How does a small protein hold on to a surface where greasy side chains, exposed backbone and charges of both signs lie close together? That is the problem at this site on a bacterial heme-binding protein, and we approach it with a helical minibinder of 87 residues.

Here is the target: MYRRTTRELPFASLSPELSQAISAHADSRQIVLSQPRVWVTHSENPPATGFFGKLFGSRANSADPDTEHDTVLVLHPTHVLVATSGAKRGTSVLSVPLMQASVTRGNSIAARLGGPMASDDGLTISGFPGEHGRPGTYFVGLGPEAASADCARAVEAAIVAVKNGP

And here is the starting binder: GPDTPEDLTVFLIRVFMRYEKRNPPKPITPDSPPLDKEQYAVRKSIQALYQANRSGFLITMDMAEKLEKELEKFLKDAGSTMEDFLN

In silico complex, binder last:
Amino acid sequence: MYRRTTRELPFASLSPELSQAISAHADSRQIVLSQPRVWVTHSENPPATGFFGKLFGSRANSADPDTEHDTVLVLHPTHVLVATSGAKRGTSVLSVPLMQASVTRGNSIAARLGGPMASDDGLTISGFPGEHGRPGTYFVGLGPEAASADCARAVEAAIVAVKNGP
Amino acid sequence: GPDTPEDLTVFLIRVFMRYEKRNPPKPITPDSPPLDKEQYAVRKSIQALYQANRSGFLITMDMAEKLEKELEKFLKDAGSTMEDFLN
């Protein structure tokens, strides 16, 4: 199980690596970031325990090269952008128009499998461009803080707003 | 049928977990039987996909279908089918 903490903070407070990568991605997609809402989740990958430790290896996520990483959700009026950053993985950015997105609270895979991994909270966001015209799914982990509930509500409300539109 | 990467991934993981309940994993060495090495490879592919999702990587239908093909081949080599492990 990841240990996660979530904070809302101004875009200007992001590390230079994150803010530059997110801005470059936004620029390439002609998304004008003008004081968007931003949440950062810090995730720690502790040693694996219990049944899933036996199935999934010696760490809670044995496929993750980093013992810790950051995930950033940036909410723009028409798009959601997500980024991850870690020492070994580097930084990557994805985005999806809110018109094409759907969101569910929790990790859709972990919740359905059950066990200790079922409590890995976050947002499952579908609609990201995938291969061969089929959309992909992205899980944004969230910590137990009130900011996480705010993030979930804000993303859901933004999707409703664009789909119910002017 | 599984219409999303999540649905397909959960289905495949459940099938493989049921297989391993009946066929517990063994430590792998260079001398391990080919079928045991295939079982290990499927486990590693499942681990990679499941954990990629949790660590903030995009999960696509193509990735889930690649795992499906790998699991189908393994089960065929083991003399089984996906249907043998449905509820």
């Amino acid at each position: 199980m990841y240990r996660r903490t979530t904070r809302e903070l101004p875009f200007a407070s992001l590390s230079p690596e994150l803010s530059q990568a997110i801005s470059a991605h936004a620029d390439s997609r002609q998304i004008v970031l003008s004081q968007p809402r931003v949440w950062v989740t810090h995730s720690e990958n502790p040693p694996a325990t219990g049944f899933f430790g036996k199935l999934f290896g010696s760490r809670a996520n044995s496929a993750d090269p980093d013992t810790e990483h950051d995930t950033v959700l940036v909410l723009h009026p028409t798009h959601v952008l997500v980024a991850t950053s870690g020492a070994k993985r580097g930084t990557s950015v994805l985005s999806v128009p809110l018109m094409q997105a759907s969101v569910t609270r929790g990790n859709s895979i972990a919740a359905r499998l059950g066990g200790p991994m079922a409590s890995d909270d976050g947002l499952t966001i579908s609609g990201f461009p995938g291969e061969h015209g089929r959309p992909g799914t992205y899980f944004v982990g969230l910590g137990p803080e009130a900011a996480s509930a705010d993030c979930a509500r804000a993303v859901e409300a933004a999707i409703v707003a664009v789909k119910n539109g002017p | 049928g599984p219409d999303t990467p999540e649905d397909l991934t959960v289905f495949l993981i459940r099938v493989f977990m049921r297989y391993e309940k009946r066929n517990p994993p063994k430590p792998i060495t260079p001398d391990s039987p080919p079928l045991d090495k295939e079982q290990y490879a499927v486990r590693k592919s499942i681990q990679a996909l499941y954990q990629a999702n949790r660590s903030g990587f995009l999960i696509t239908m193509d990735m889930a279908e690649k795992l499906e093909k790998e699991l189908e081949k393994f089960l065929k080599d083991a003399g089984s089918t996906m249907e043998d492990f449905l509820n």

The structures and effects on binding all come from a prediction model, so treat them as plausible guesses and not as measurements. Substitutions are always in the binder, and each variant is compared with the working design, the best so far.

We begin with R to S at position 14, in helix 1, and Q to L at position 51, in helix 2. Predicted affinity is lower. Serine gives up a hydrogen bond to the backbone of target R112, and leucine loses one to the backbone of target A60. New packing against target F56 apparently does not make up for them.

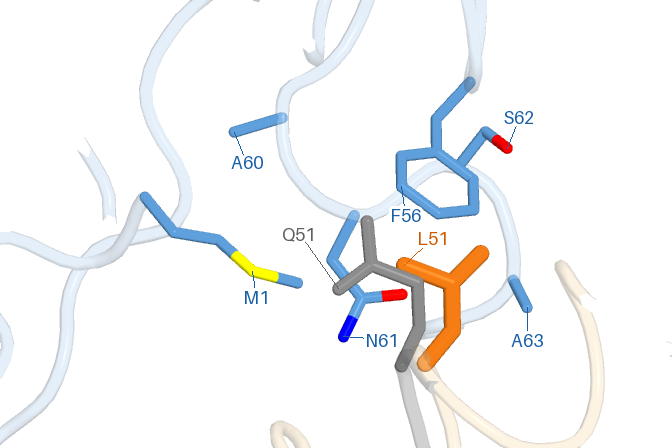
Q to L at position 51 near target F56, A60 and N61, with the old side chain gray, the new one orange and target residues blue. The close-ups each come from a single predicted structure, whose polar contacts are dashed; only those that persist from model to model count as bonds in the text.

Next come Q to V at position 51 and G to N at position 56, in the loop after helix 2. This variant ranks far lower. Valine also loses the bond to target A60, while asparagine adds hydrogen bonds to target T71 and G141. The contacts hardly explain so large a drop; perhaps the loop needs glycine's flexibility.

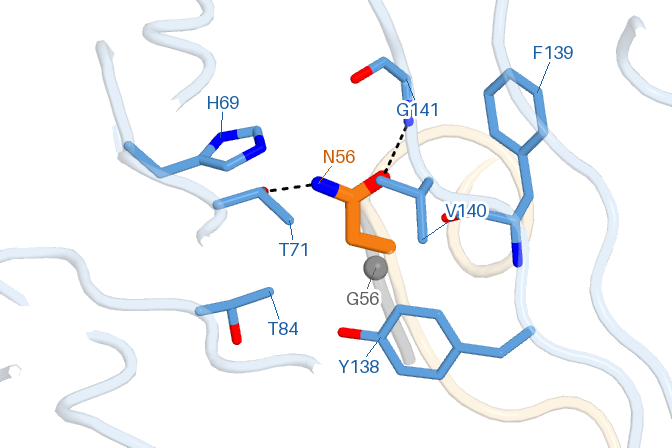
G to N at position 56, with target T71, T84, Y138 and G141.

Now take V to K at position 10, E to M at position 20 and T to Y at position 60. Together they are predicted to impair binding severely. Binder V10 lay against target I109 and R112, whereas the other two only grazed the target. Lysine may be unwelcome beside a hydrocarbon and a positive charge, but the variant cannot be placed reliably, so we have no new contacts to read.

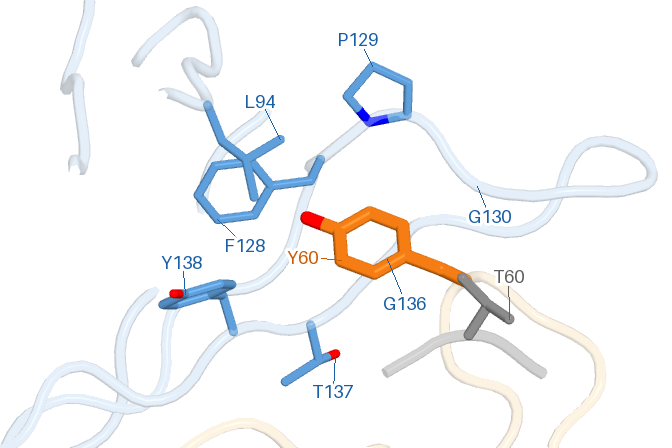
T to Y at position 60, with target F128, G130 and G136.

Combining R to K at position 54 with I to Q at position 59 gives a poorer predicted binder. Lysine, in helix 2, keeps the salt bridge to target D120 but loses arginine's contacts with target M117 and A60. Glutamine preserves the loop's backbone hydrogen bond to target T137. The shorter reach of lysine may matter, though helix 1 also loses polar contacts.

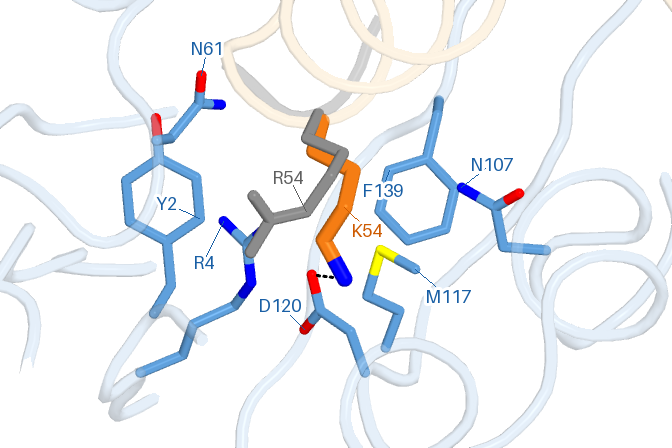
R to K at position 54, with target Y2, M117 and D120.

Suppose we make R to F at position 54, L to F at position 58 and D to N at position 62. The variant ranks lower. Binder F54 spreads over target N107, A110 and M117, and binder F58 keeps leucine's neighbors. However, the salt bridges from position 54 to target D120 and from position 62 to target R134 are gone, and extra packing may be a poor exchange.

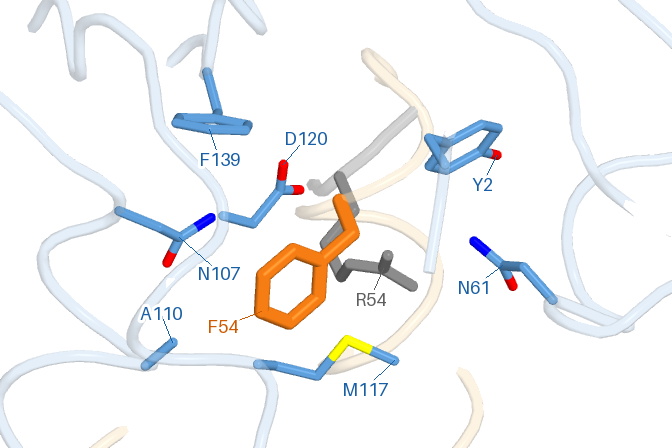
R to F at position 54, with target N107, A110, M117 and D120.

What about R to K at position 54 alone? It is predicted to impair binding. Lysine still touches target D120, but without the salt bridge or arginine's contacts with target Y2, M117 and A60. In this setting, arginine's longer reach and broader charged group seem useful.

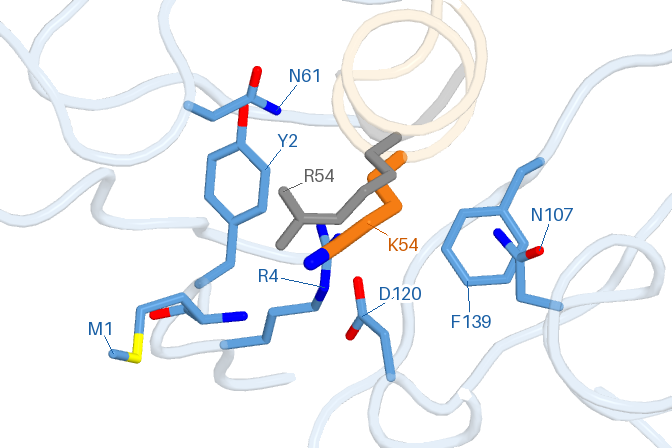
R to K at position 54, with target Y2, R4 and D120.

The next variant carries I to G at position 13, F to H at position 57 and E to R at position 65. Predicted affinity is essentially unchanged. Glycine leaves target L113, histidine only brushes target R89, and the salt bridge from position 65 to target R134 disappears. Binder M17 now meets target L113, which may compensate in part. The working design stays as it is.

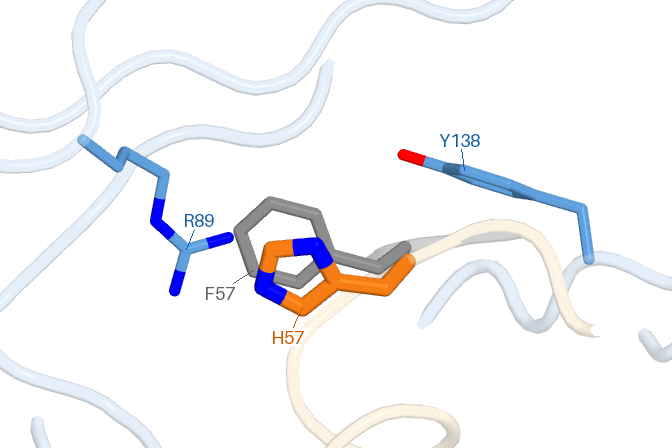
F to H at position 57, with target R89 and Y138.

With V to F at position 10, L to H at position 58 and D to R at position 62, we expect a weaker binder. Phenylalanine trades target I109 for L113, and arginine pairs with target E131 in place of aspartate's bonds to target H132 and R134. Histidine loses target Y138 and brings a polar ring against target L94 and F128, a plausible cost that we cannot separate from the others.

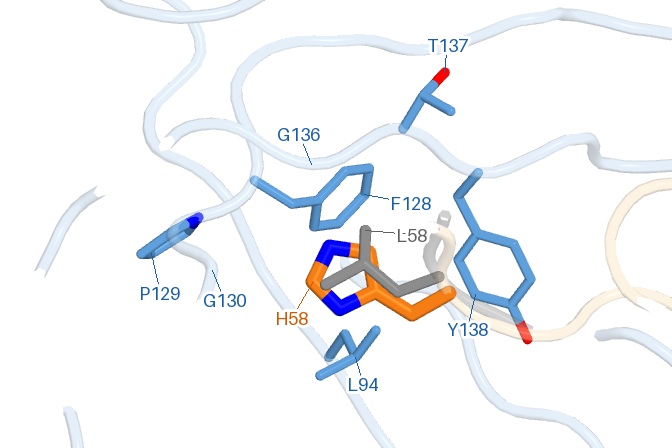
L to H at position 58, with target L94, F128 and Y138.

Consider Q to D at position 51 together with R to K at position 54. Predicted affinity falls. Aspartate keeps target N61 but loses A60 and A63, and lysine retains only the packing against target Y2. Helix 2 seems to lose much of its hold on the target's loops.

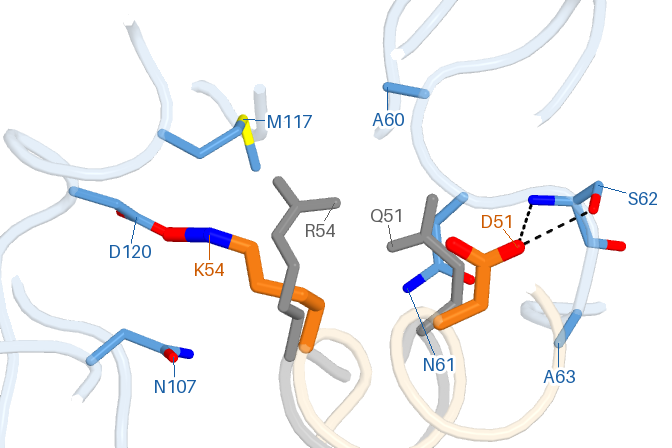
Q to D at position 51 and R to K at position 54, with target A60, N61 and D120.

Then we have F to Y at position 57, in the loop. It is predicted to improve binding and becomes the working design. Both rings rest against target R89, so that contact alone does not explain the gain. Tyrosine may suit an exposed arginine by keeping the aromatic face while adding a hydroxyl comfortable in water.

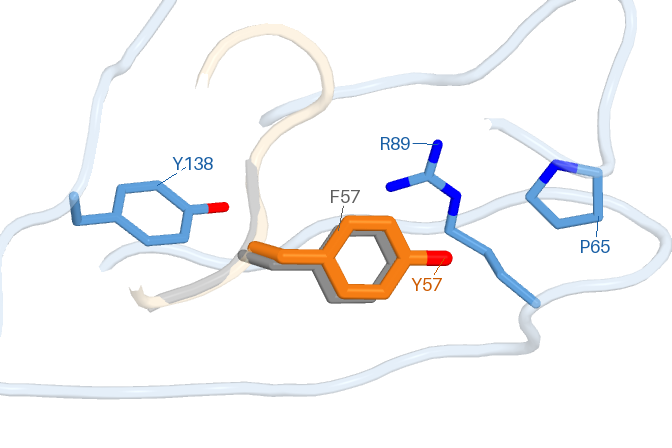
F to Y at position 57, with target P65, R89 and Y138.

On that background come I to L at position 13, N to I at position 53 and I to L at position 59. The result is a poorer predicted binder. The leucines preserve the contacts with target L113 and T137, respectively. Isoleucine cannot make asparagine's hydrogen bond to target N107, which is a likely cost, although binder E6 loses hydrogen bonds too.

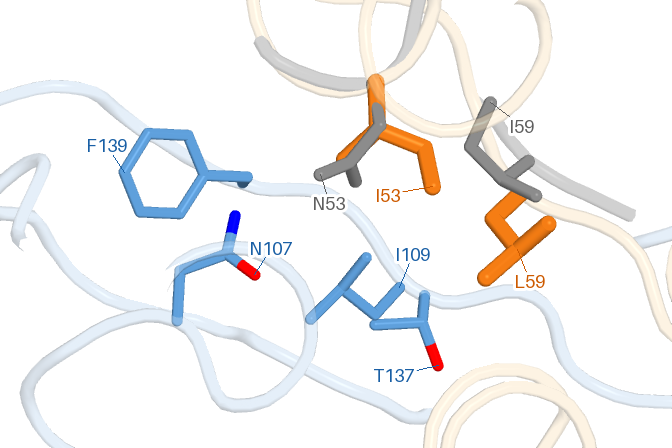
N to I at position 53 and I to L at position 59, with target N107, I109 and T137.

Pairing A to I at position 48 with I to T at position 59 makes predicted affinity much lower. Position 48 scarcely reaches target A63 with either residue. Threonine, though, loses the backbone hydrogen bond to target T137, and helix 2 loses packing against target L113 and M117. The side chain at position 59 may help hold its own backbone against the target's strand.

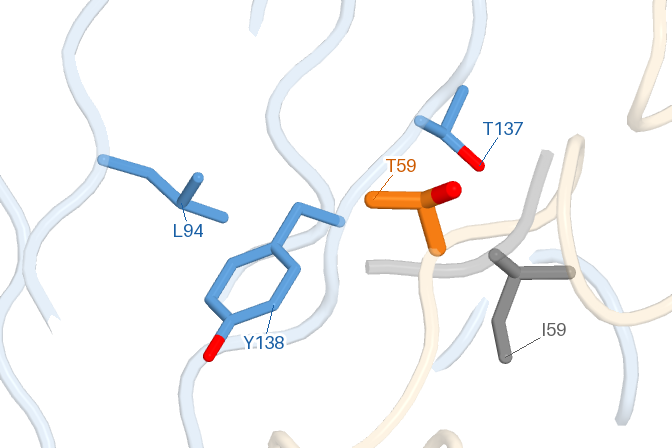
I to T at position 59, with target L94, T137 and Y138.

Now we make E to Q at position 38, R to K at position 54 and S to A at position 55. This variant ranks higher, and all three are carried forward. Position 38 has no lasting target contact before or after. Lysine again gives up target M117 and the salt bridge to target D120. Alanine keeps serine's contacts with target D64 and R89, though not Y2, and binder Q51 gains hydrogen bonds to target S62.

Alanine's preference for helices or the charge removed at position 38 might outweigh a cost from lysine. That cost may also be smaller here, since arginine had already lost its bond to target A60. No single substitution can take the credit.

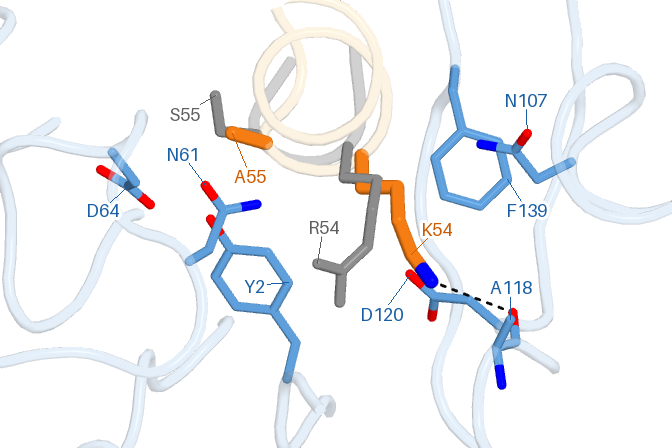
R to K at position 54 and S to A at position 55, with target Y2, D64 and D120.

In helix 1, E to F at position 6 is expected to give a weaker binder. Glutamate made hydrogen bonds to target S108, S126 and T137, whereas phenylalanine only packs against target I109, T124 and T137. This cluster of hydroxyls appears to prefer a hydrogen bond acceptor to a nonpolar ring.

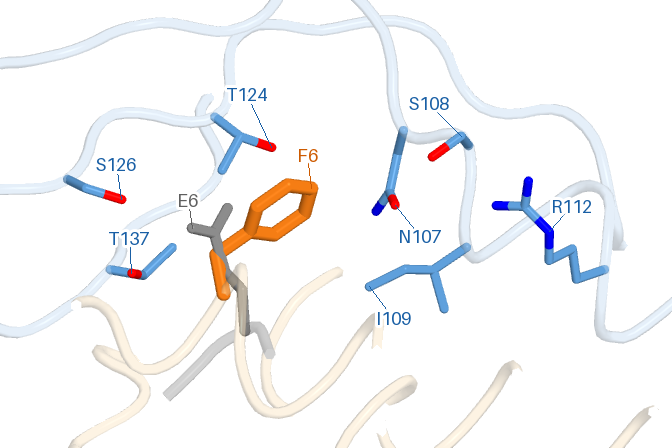
E to F at position 6, with target S108, T124, S126 and T137.

Take R to P at position 14 with N to S at position 53. Predicted affinity is higher, and both join the working design. Proline lies against target R112, giving up a hydrogen bond to its backbone but removing a nearby positive charge. Serine keeps the hydrogen bond to target N107. Relief of repulsion may contribute, as may a new bond from binder E6 to target T104, even though binder D7 loses its salt bridge and some packing on target I109 goes.

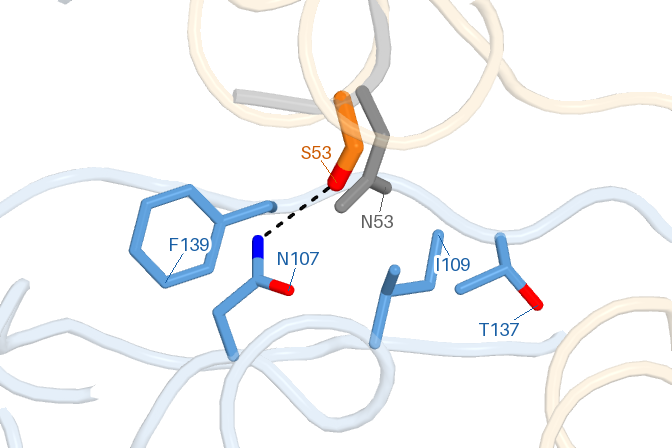
N to S at position 53, with target N107, I109 and F139.

That design is the best overall. It ranks far higher than the start, its interface is confidently predicted, and it carries P14, Q38, S53, K54, A55 and Y57.

Its sequence is: GPDTPEDLTVFLIPVFMRYEKRNPPKPITPDSPPLDKQQYAVRKSIQALYQASKAGYLITMDMAEKLEKELEKFLKDAGSTMEDFLN

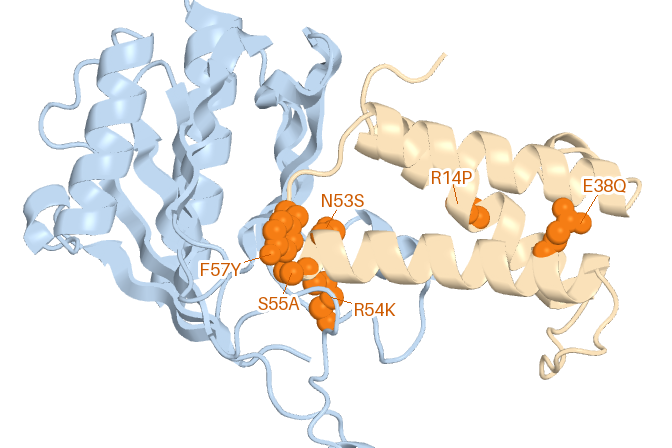
The final complex, with the target pale blue, the binder pale orange and side chains that differ from the start as orange spheres.

So what does this target want? The predictions favor a binder loop laid against the target's strand, with backbone hydrogen bonds from glycine at position 56 to target Y138 and from isoleucine at 59 to target T137. Between them, they favor tyrosine at 57 against target R89 and leucine at 58 against target L94 and F128. Around the loop, they favor polar partners: glutamate at 6 for the target's hydroxyls, glutamine at 51 for target N61 and S62, and a small hydrogen-bonding residue at 53 for target N107. Binder Y50 covers target I109 and L113, binder V10 and P14 offer target R112 an uncharged surface, and binder D62 pairs with target R134. Position 54 seems to suit a positive charge near target D120, with arginine preferred in the starting design and lysine succeeding only in company.

The predictions argue against a nonpolar ring at position 6. More tentatively, because these substitutions came in groups, they also discourage nonpolar residues at 51 and 53, lysine at 10, and replacements at 56, 58 or 59 that could disturb the loop.